The target was an OmpR/PhoB-type domain-containing protein from an Oscillospiraceae bacterium.

Target sequence: MRVGELLINLTSREVSAGGTRIKLAPREYDLLLFLARNPEQCFTREMLLDMVWGHQFEGGDRTVDTHIKSLREKIRPYNSYITTVWGYGYKFSVHSEN

Starting minibinder sequence: SEAERERRNAERRHHLRTAINFWGEMVPRSIRQIAENKRLLAADPSGERGRAYRKDIASLEKALRKRTRKFRENRAALAAVP

This is the structural model for those sequences.
Amino acid sequence: MRVGELLINLTSREVSAGGTRIKLAPREYDLLLFLARNPEQCFTREMLLDMVWGHQFEGGDRTVDTHIKSLREKIRPYNSYITTVWGYGYKFSVHSEN
Amino acid sequence: SEAERERRNAERRHHLRTAINFWGEMVPRSIRQIAENKRLLAADPSGERGRAYRKDIASLEKALRKRTRKFRENRAALAAVP
């Protein structure tokens, strides 16, 4: 699966950013994949917890923020693909124009 | 300004409608998942498999309450937007 400069391997669960292999933690991979499969859709932290961590997970919203921060750092310079929608949540967009 | 306030309110309504739709779809999915797990439990109620089904049902019922609350909260918030 290719999304902009990201190559997301669904079988190996490996990710490359601009041709460079990057190592993602399992939940970071799941979060990236979910967002990339739903481009331009805004998800609140609770929605992401429910969809990515599942209904049995009992952690809080800060878990999402921590994973987003780590994921953005690991996919640099394409960190802008993961956009903060202020006051609402996060979305994935390969178009970073205004 | 009045125009800026209206733009913010329109954006807030958009996000709330999106959340209502999201949680609104999750509620009937949860109900169907619970019903399916209850059927599986009735067919195989004992041992480790029965214990796993009961644990899944309890978790899904907790999730259903949360998802229903989120649906209702977002609807109330939308109604409160000017």
């Amino acid at each position: 699966m290719r999304v902009g400069e990201l190559l997301i391997n669904l079988t190996s669960r490996e990710v490359s950013a601009g041709g460079t292999r990057i190592k993602l933690a399992p939940r970071e991979y799941d979060l990236l994949l979910f967002l990339a499969r739903n481009p331009e859709q805004c998800f609140t932290r609770e929605m992401l917890l429910d969809m990515v961590w599942g209904h049995q997970f009992e952690g809080g919203d800060r878990t999402v923020d921590t994973h987003i921060k780590s994921l953005r750092e690991k996919i640099r310079p394409y960190n802008s693909y993961i956009t903060t929608v202020w006051g609402y949540g996060y979305k994935f967009s390969v178009h970073s124009e205004n | 300004s009045e125009a800026e306030r209206e733009r913010r309110n329109a954006e807030r309504r958009h996000h709330l409608r999106t959340a209502i739709n999201f949680w609104g779809e999750m509620v009937p999915r949860s109900i169907r998942q619970i019903a399916e797990n209850k059927r599986l439990l009735a067919a195989d109620p004992s041992g480790e498999r029965g214990r796993a089904y009961r644990k899944d049902i309890a978790s899904l019922e907790k999730a259903l309450r949360k998802r229903t609350r989120k649906f209702r909260e977002n609807r109330a918030a939308l109604a409160a937007v000017p």

All structures and binding outcomes here were computed, and none was checked by experiment.

## Mutant 1: K70N

The starting design served as the first reference. K70N shortened a lysine on binder helix 2 that lay against target E46 and formed a salt bridge with it. In summary, the prediction for K70N was a neutral change. The asparagine hydrogen-bonded to E46, which may have been an adequate substitute. Binder K66 also lost its salt bridge to target D50, with no evident net cost. The reference stayed as it was.

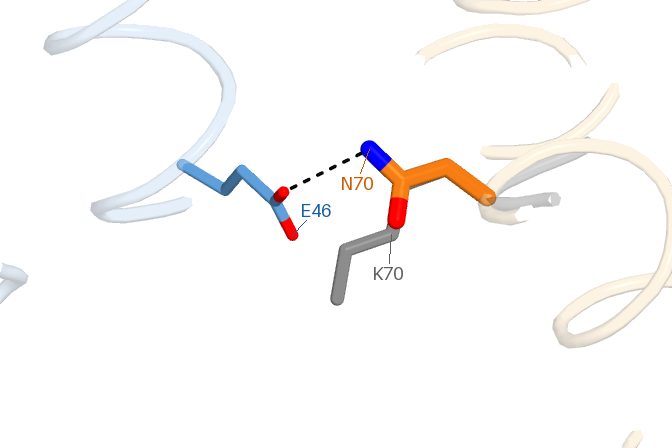
K70N beside target E46, with the old side chain in gray, the new one in orange and the target residue in blue. These views use one predicted model apiece and draw its polar contacts as dashes; some don't hold up in repeat predictions, and the text doesn't count them.

## Mutant 2: R67M

R67M replaced a helix 2 arginine that paired with target D50. With this mutation applied, predicted binding was greatly reduced. The binder could no longer be placed reliably, so there were no new contacts to inspect. Methionine is long but uncharged, which suggested that the positive charge facing D50 mattered.

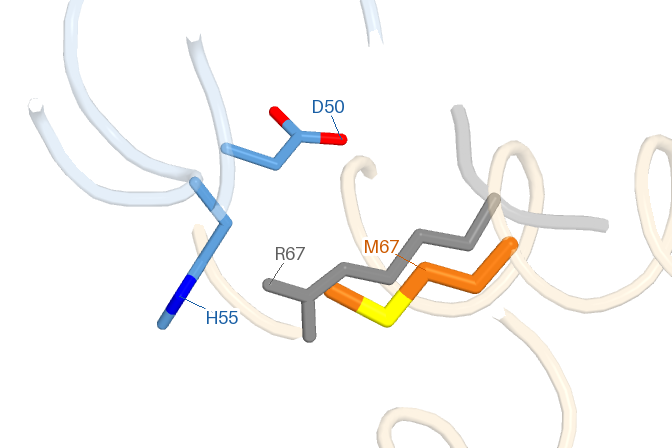
R67M with target D50 and H55.

## Mutant 3: F22M/R67G

F22M changed the helix 1 ring resting on target F43, M47 and M51, while R67G removed the side chain that reached target D50. Once the binder acquired both, the complex was predicted to be far less stable. No trustworthy binding mode emerged. Glycine gives up the salt bridge and tends to loosen a helix, so R67G could have explained the whole loss, leaving the effect of F22M unknown.

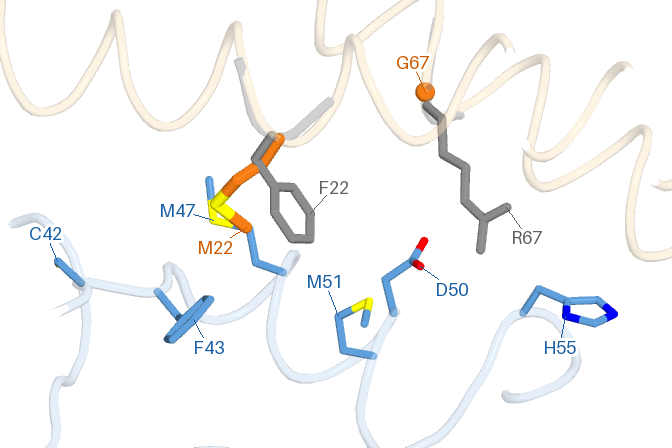
F22M/R67G laid onto the reference pose, with target C42, F43, M47, D50, M51 and H55.

## Mutant 4: R12E/R67I

R12E reversed the charge of a helix 1 residue that grazed target Y88, and R67I put a branched hydrophobic group in place of the arginine bridging to target D50. Put simply, the pair made the modelled binder stick far less tightly. Its position on the target was again uncertain. R12E may have contributed, but methionine, glycine and isoleucine at binder position 67 had now all accompanied large losses, pointing to the missing arginine.

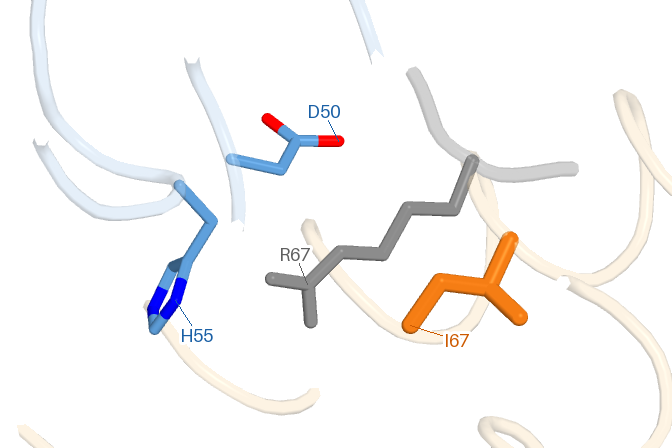
R67I with target D50 and H55.

## Mutant 5: H15V/T68I

On helix 1, H15V replaced a histidine lying against target C42 and Y88. On helix 2, T68I changed a residue with no persistent target contact. Per the model, the pair probably lowered affinity. Binder V15 still met both target residues, I68 stayed clear and R12 settled against target Y88, while binder K66 lost its bridge to target D50. That bridge had also opened in the neutral K70N, so the contacts offered no clear explanation.

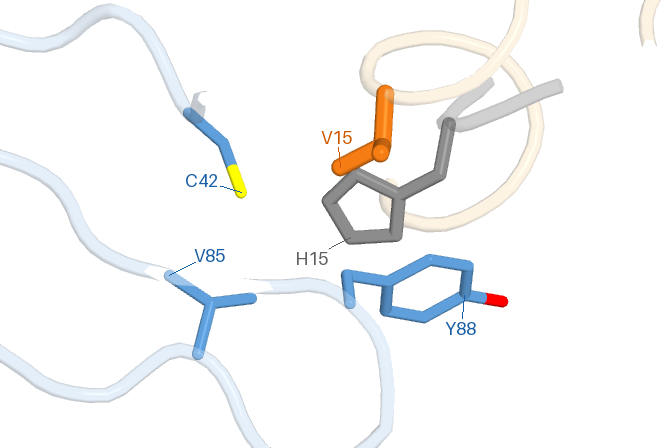
H15V with target C42, V85 and Y88.

## Mutant 6: S59E

S59E put a longer, acidic side chain on helix 2, where serine had only brushed target H55 and Q56. The computed verdict was a setback. The glutamate leaned on Q56, but the hydrogen bond from binder D56 to target Q56 disappeared, as did the bridge from binder K66 to target D50. A second carboxylate one turn from D56 may have repelled or displaced it.

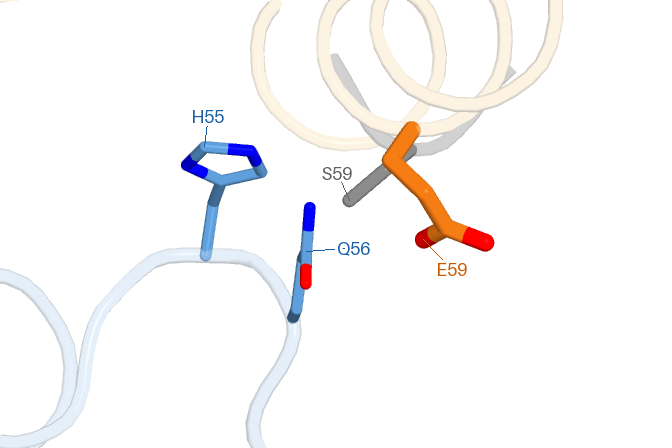
S59E with target H55 and Q56.

## Mutant 7: R12A/A19L

Both mutations fell on helix 1, where R12 lightly touched target Y88 and A19 just reached target M47. With R12A/A19L applied, binding was expected to be much weaker. The model found no convincing arrangement of the complex. One plausible reading was that leucine needed more room than existed beside M47, although the loss of R12 could not be excluded as a cause.

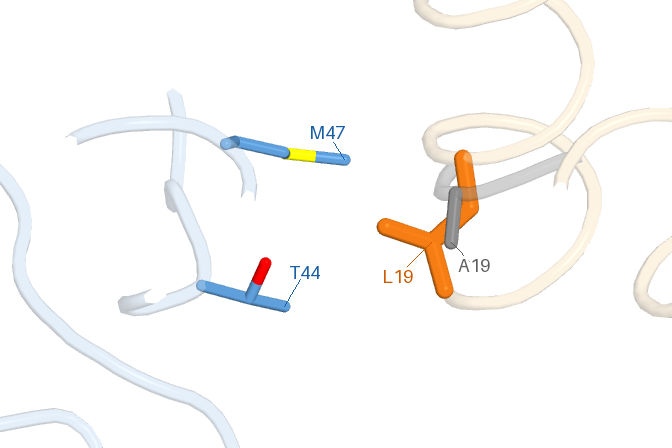
A19L with target T44 and M47.

## Mutant 8: R12W/S59N

R12W and S59N changed two peripheral binder residues, the first skimming target Y88 and the second target H55 and Q56. With both in the binder, the modelled complex was less stable. W12 only grazed target G87, N59 rested against target Q56, and binder K66 let go of target D50. The large indole apparently found little to cover, but these contacts did not show which mutation was responsible.

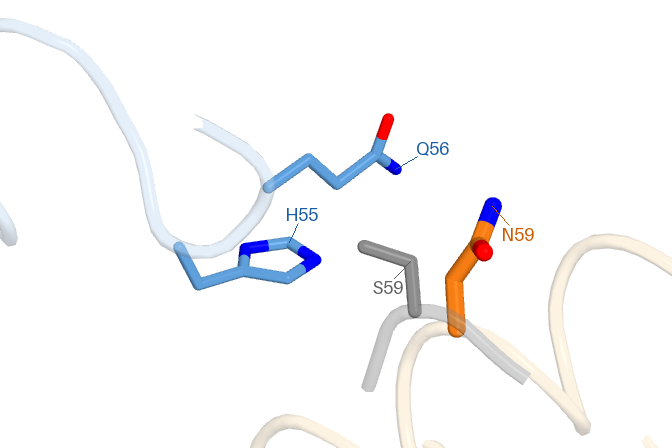
S59N with target H55 and Q56.

## Mutant 9: F22I/A63S

F22I exchanged the ring on target F43, M47 and M51 for an aliphatic group, and A63S added a hydroxyl to the helix 2 alanine against target H55. Put simply, the binder was predicted to stick about as before. Both new residues kept their predecessors' partners, though the bridge from binder K66 to target D50 opened. The target's hydrophobic patch thus seemed not to require an aromatic ring. Neither mutation was carried forward.

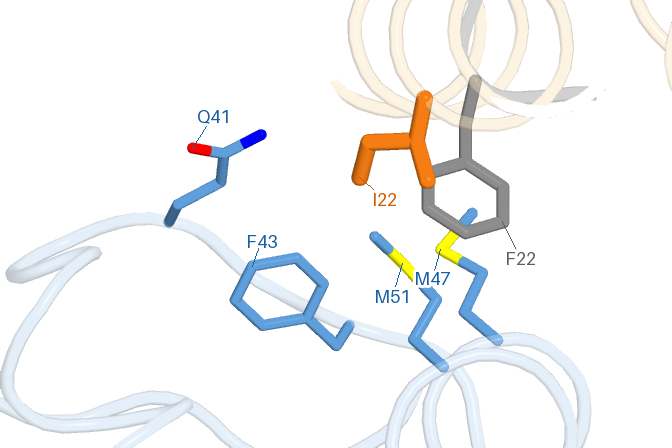
F22I with target Q41, F43, M47 and M51.

## Mutant 10: K62A/K66H

K62A/K66H removed two helix 2 lysines, of which K62 had no steady partner and K66 paired with target D50. According to the model, affinity probably fell. A62 made only glancing contact with target H55, as did H66 with D50. In addition, binder D56 lost its hydrogen bond to target Q56, and binder L60 came off target H55. Since neutral mutants had also lost the K66 bridge, the likelier causes were this loosening at the target loop or the reduced positive charge near D50.

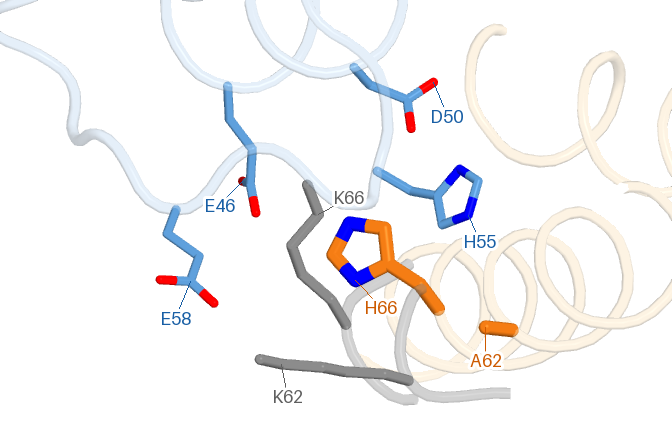
K62A/K66H with target E46, D50, H55 and E58.

## Mutant 11: F22W/W23L

F22W enlarged the binder residue on target F43, M47 and M51, while W23L shrank its neighbor, which spanned target E46, M47 and D50. In sum, the pair was a large predicted setback. No dependable pose remained. Tryptophan may have been too bulky at position 22, or leucine too small to cover the target helix from position 23, and this mutant could not separate the two.

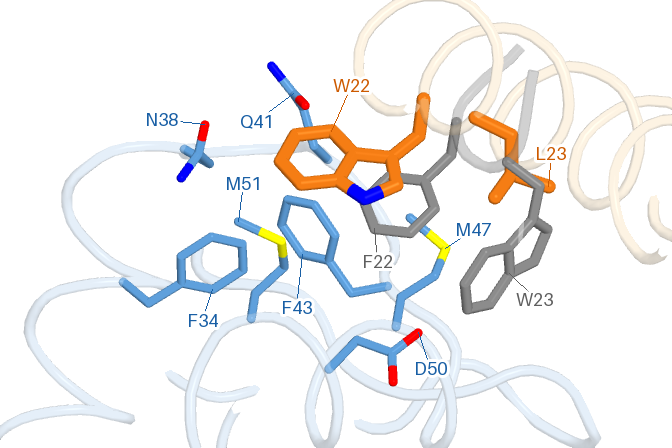
F22W/W23L with target F34, N38, Q41, F43, M47, D50 and M51.

## Mutant 12: K70M

K70M removed the charge from the binder lysine that lay along target E46 and ion-paired with it. With K70M applied, predicted binding was roughly maintained. Methionine still rested on E46, and binder H15 gained a backbone hydrogen bond to target Y88, while binder M26 and K66 lost their contacts with target M51 and D50, respectively. Together with K70N, this implied that the charge at position 70 was dispensable. The starting design remained the reference.

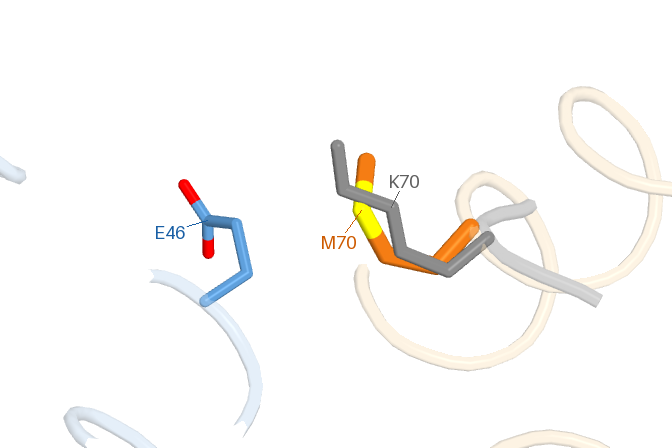
K70M with target E46.

## Mutant 13: H15Q/D56E

H15Q placed an amide where histidine had met target C42 and Y88, and D56E lengthened the helix 2 acid that hydrogen-bonded to target Q56. Once the binder acquired both, the complex was predicted to be more stable, and this mutant became the reference. Q15 kept Y88 but not C42, while E56 hydrogen-bonded to target H55 as well as Q56. Glutamate's extra reach was an attractive explanation, though neither mutation was tested alone.

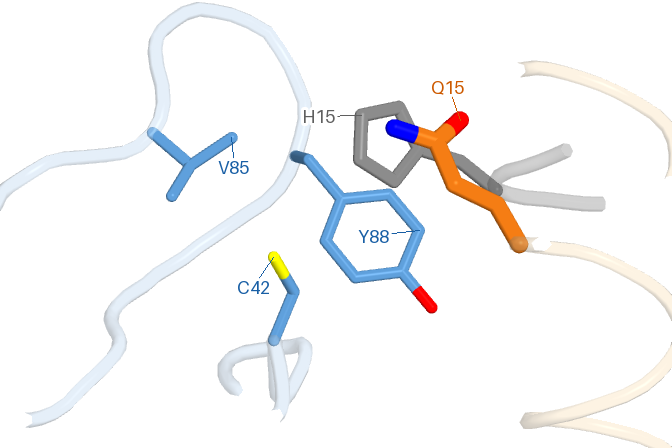
H15Q with target C42, V85 and Y88.

## Mutant 14: Q33L/D44S

Q33L on helix 1 and D44S in a binder loop changed residues that made no lasting contact with the target. Put simply, the pair made the modelled binder stick more tightly, and both mutations joined the reference. Neither new residue engaged the target, so the contacts did not explain the gain. Leucine favors helices and serine often suits turns, so an effect on the binder's own fold was possible.

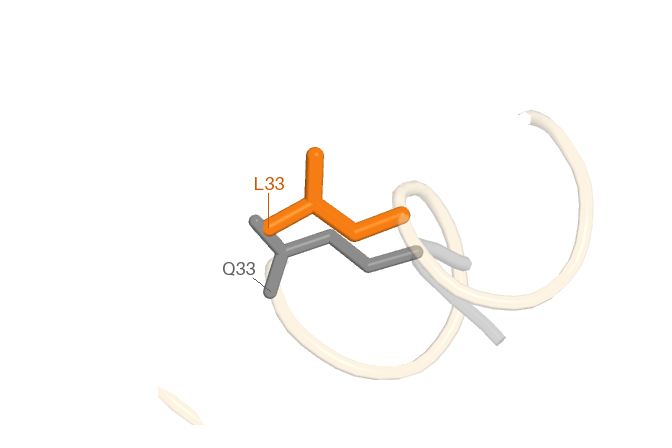
Q33L, with no target residue near enough to be drawn.

## Mutant 15: E56T

E56T put a short, neutral side chain in place of the binder glutamate that bonded to target H55 and Q56. Per the model, it probably lowered affinity, and the reference kept E56. Threonine held Q56 but lost H55. Binder S59 picked up hydrogen bonds to H55, including its backbone, while binder K70 no longer lay against target E46. The new bonds apparently did not compensate, consistent with position 56 benefiting from glutamate's length, charge or both.

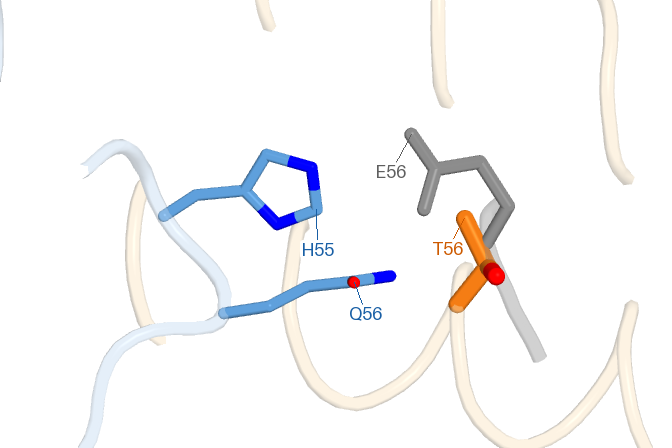
E56T with target H55 and Q56.

## Mutant 16: E25Q/I34L

E25Q neutralized an acid and I34L shifted a side-chain branch, both at helix 1 positions without a regular target partner. The computed verdict was an improvement, and this mutant became the reference. Q25 and L34 also stayed out of the interface, leaving no direct explanation. Leucine's greater helix propensity or the altered surface charge might have helped.

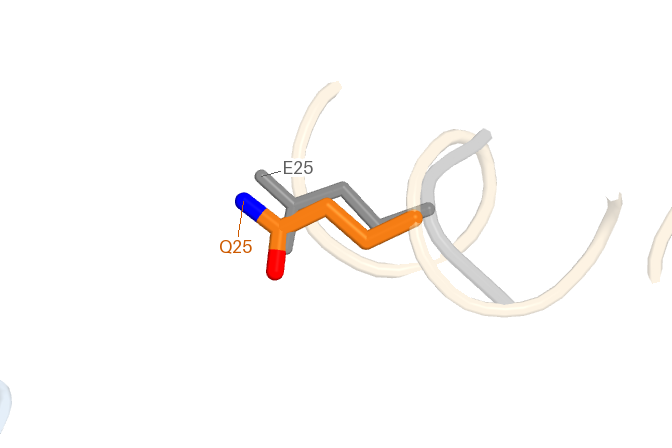
E25Q, with no target residue close enough to show.

## Mutant 17: H14A

H14A trimmed a helix 1 histidine that, in the current reference, hydrogen-bonded to the backbone of target E40. With H14A applied, predicted binding was enhanced, and the mutation was kept. Alanine made no steady target contact, so the gain came despite a lost bond. Perhaps that bond had barely repaid the cost of ordering and desolvating the histidine, whereas alanine supported the helix.

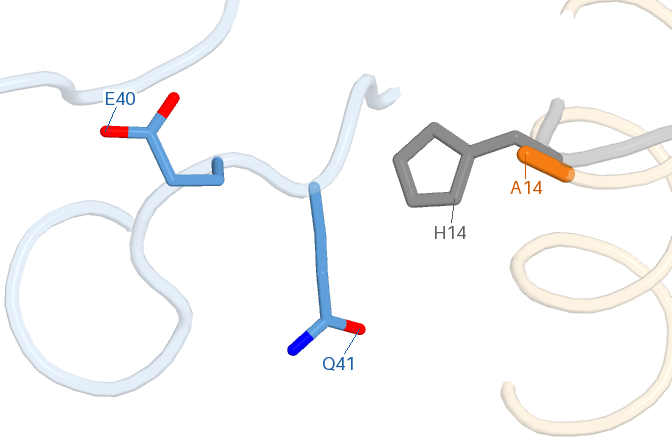
H14A with target E40 and Q41.

## The final design and what the target favors

The best design was mutant 17, which carried H14A/H15Q/E25Q/Q33L/I34L/D44S/D56E. It was predicted to bind far better than the starting design, with a confidently modelled interface.

Final sequence: SEAERERRNAERRAQLRTAINFWGQMVPRSIRLLAENKRLLAASPSGERGRAYRKEIASLEKALRKRTRKFRENRAALAAVP

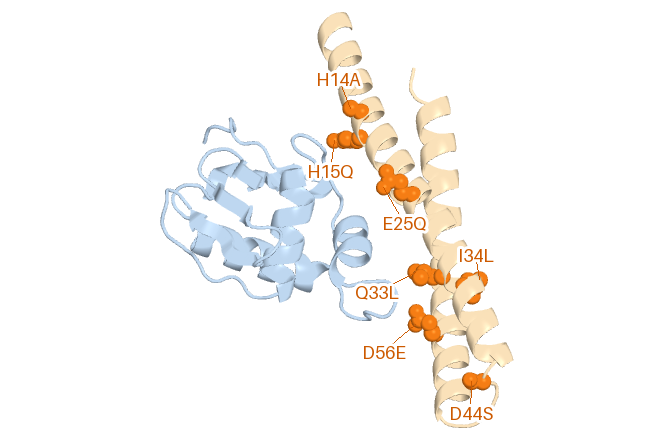
The whole final complex, with the target in pale blue, the binder in pale orange and the side chains that differ from the start as orange spheres.

The predictions favored a hydrophobic center on binder helix 1. In the final design, binder F22 covered target F34, M47 and M51, binder W23 lay across target E46, M47 and D50, and binder T18 met target F43. Isoleucine was tolerated at position 22 alongside A63S. Nearby, binder Q15 rested on target Y88 and made a backbone hydrogen bond to it.

On helix 2, the predictions favored arginine at position 67 facing target D50 and glutamate at position 56 reaching target H55 and Q56, with binder L60 and A63 also seated against H55. Binder K66 and K70 formed salt bridges to target D50 and E46, respectively, but these seemed less important, and position 70 accepted asparagine or methionine. Further predicted gains came from H14A, Q33L/D44S and E25Q/I34L, whose new side chains made no steady target contact.

The changes most strongly disfavored were every tested replacement of binder R67 and the pairs F22W/W23L and R12A/A19L. Less severe predicted losses argued against S59E, E56T, H15V/T68I, R12W/S59N and K62A/K66H.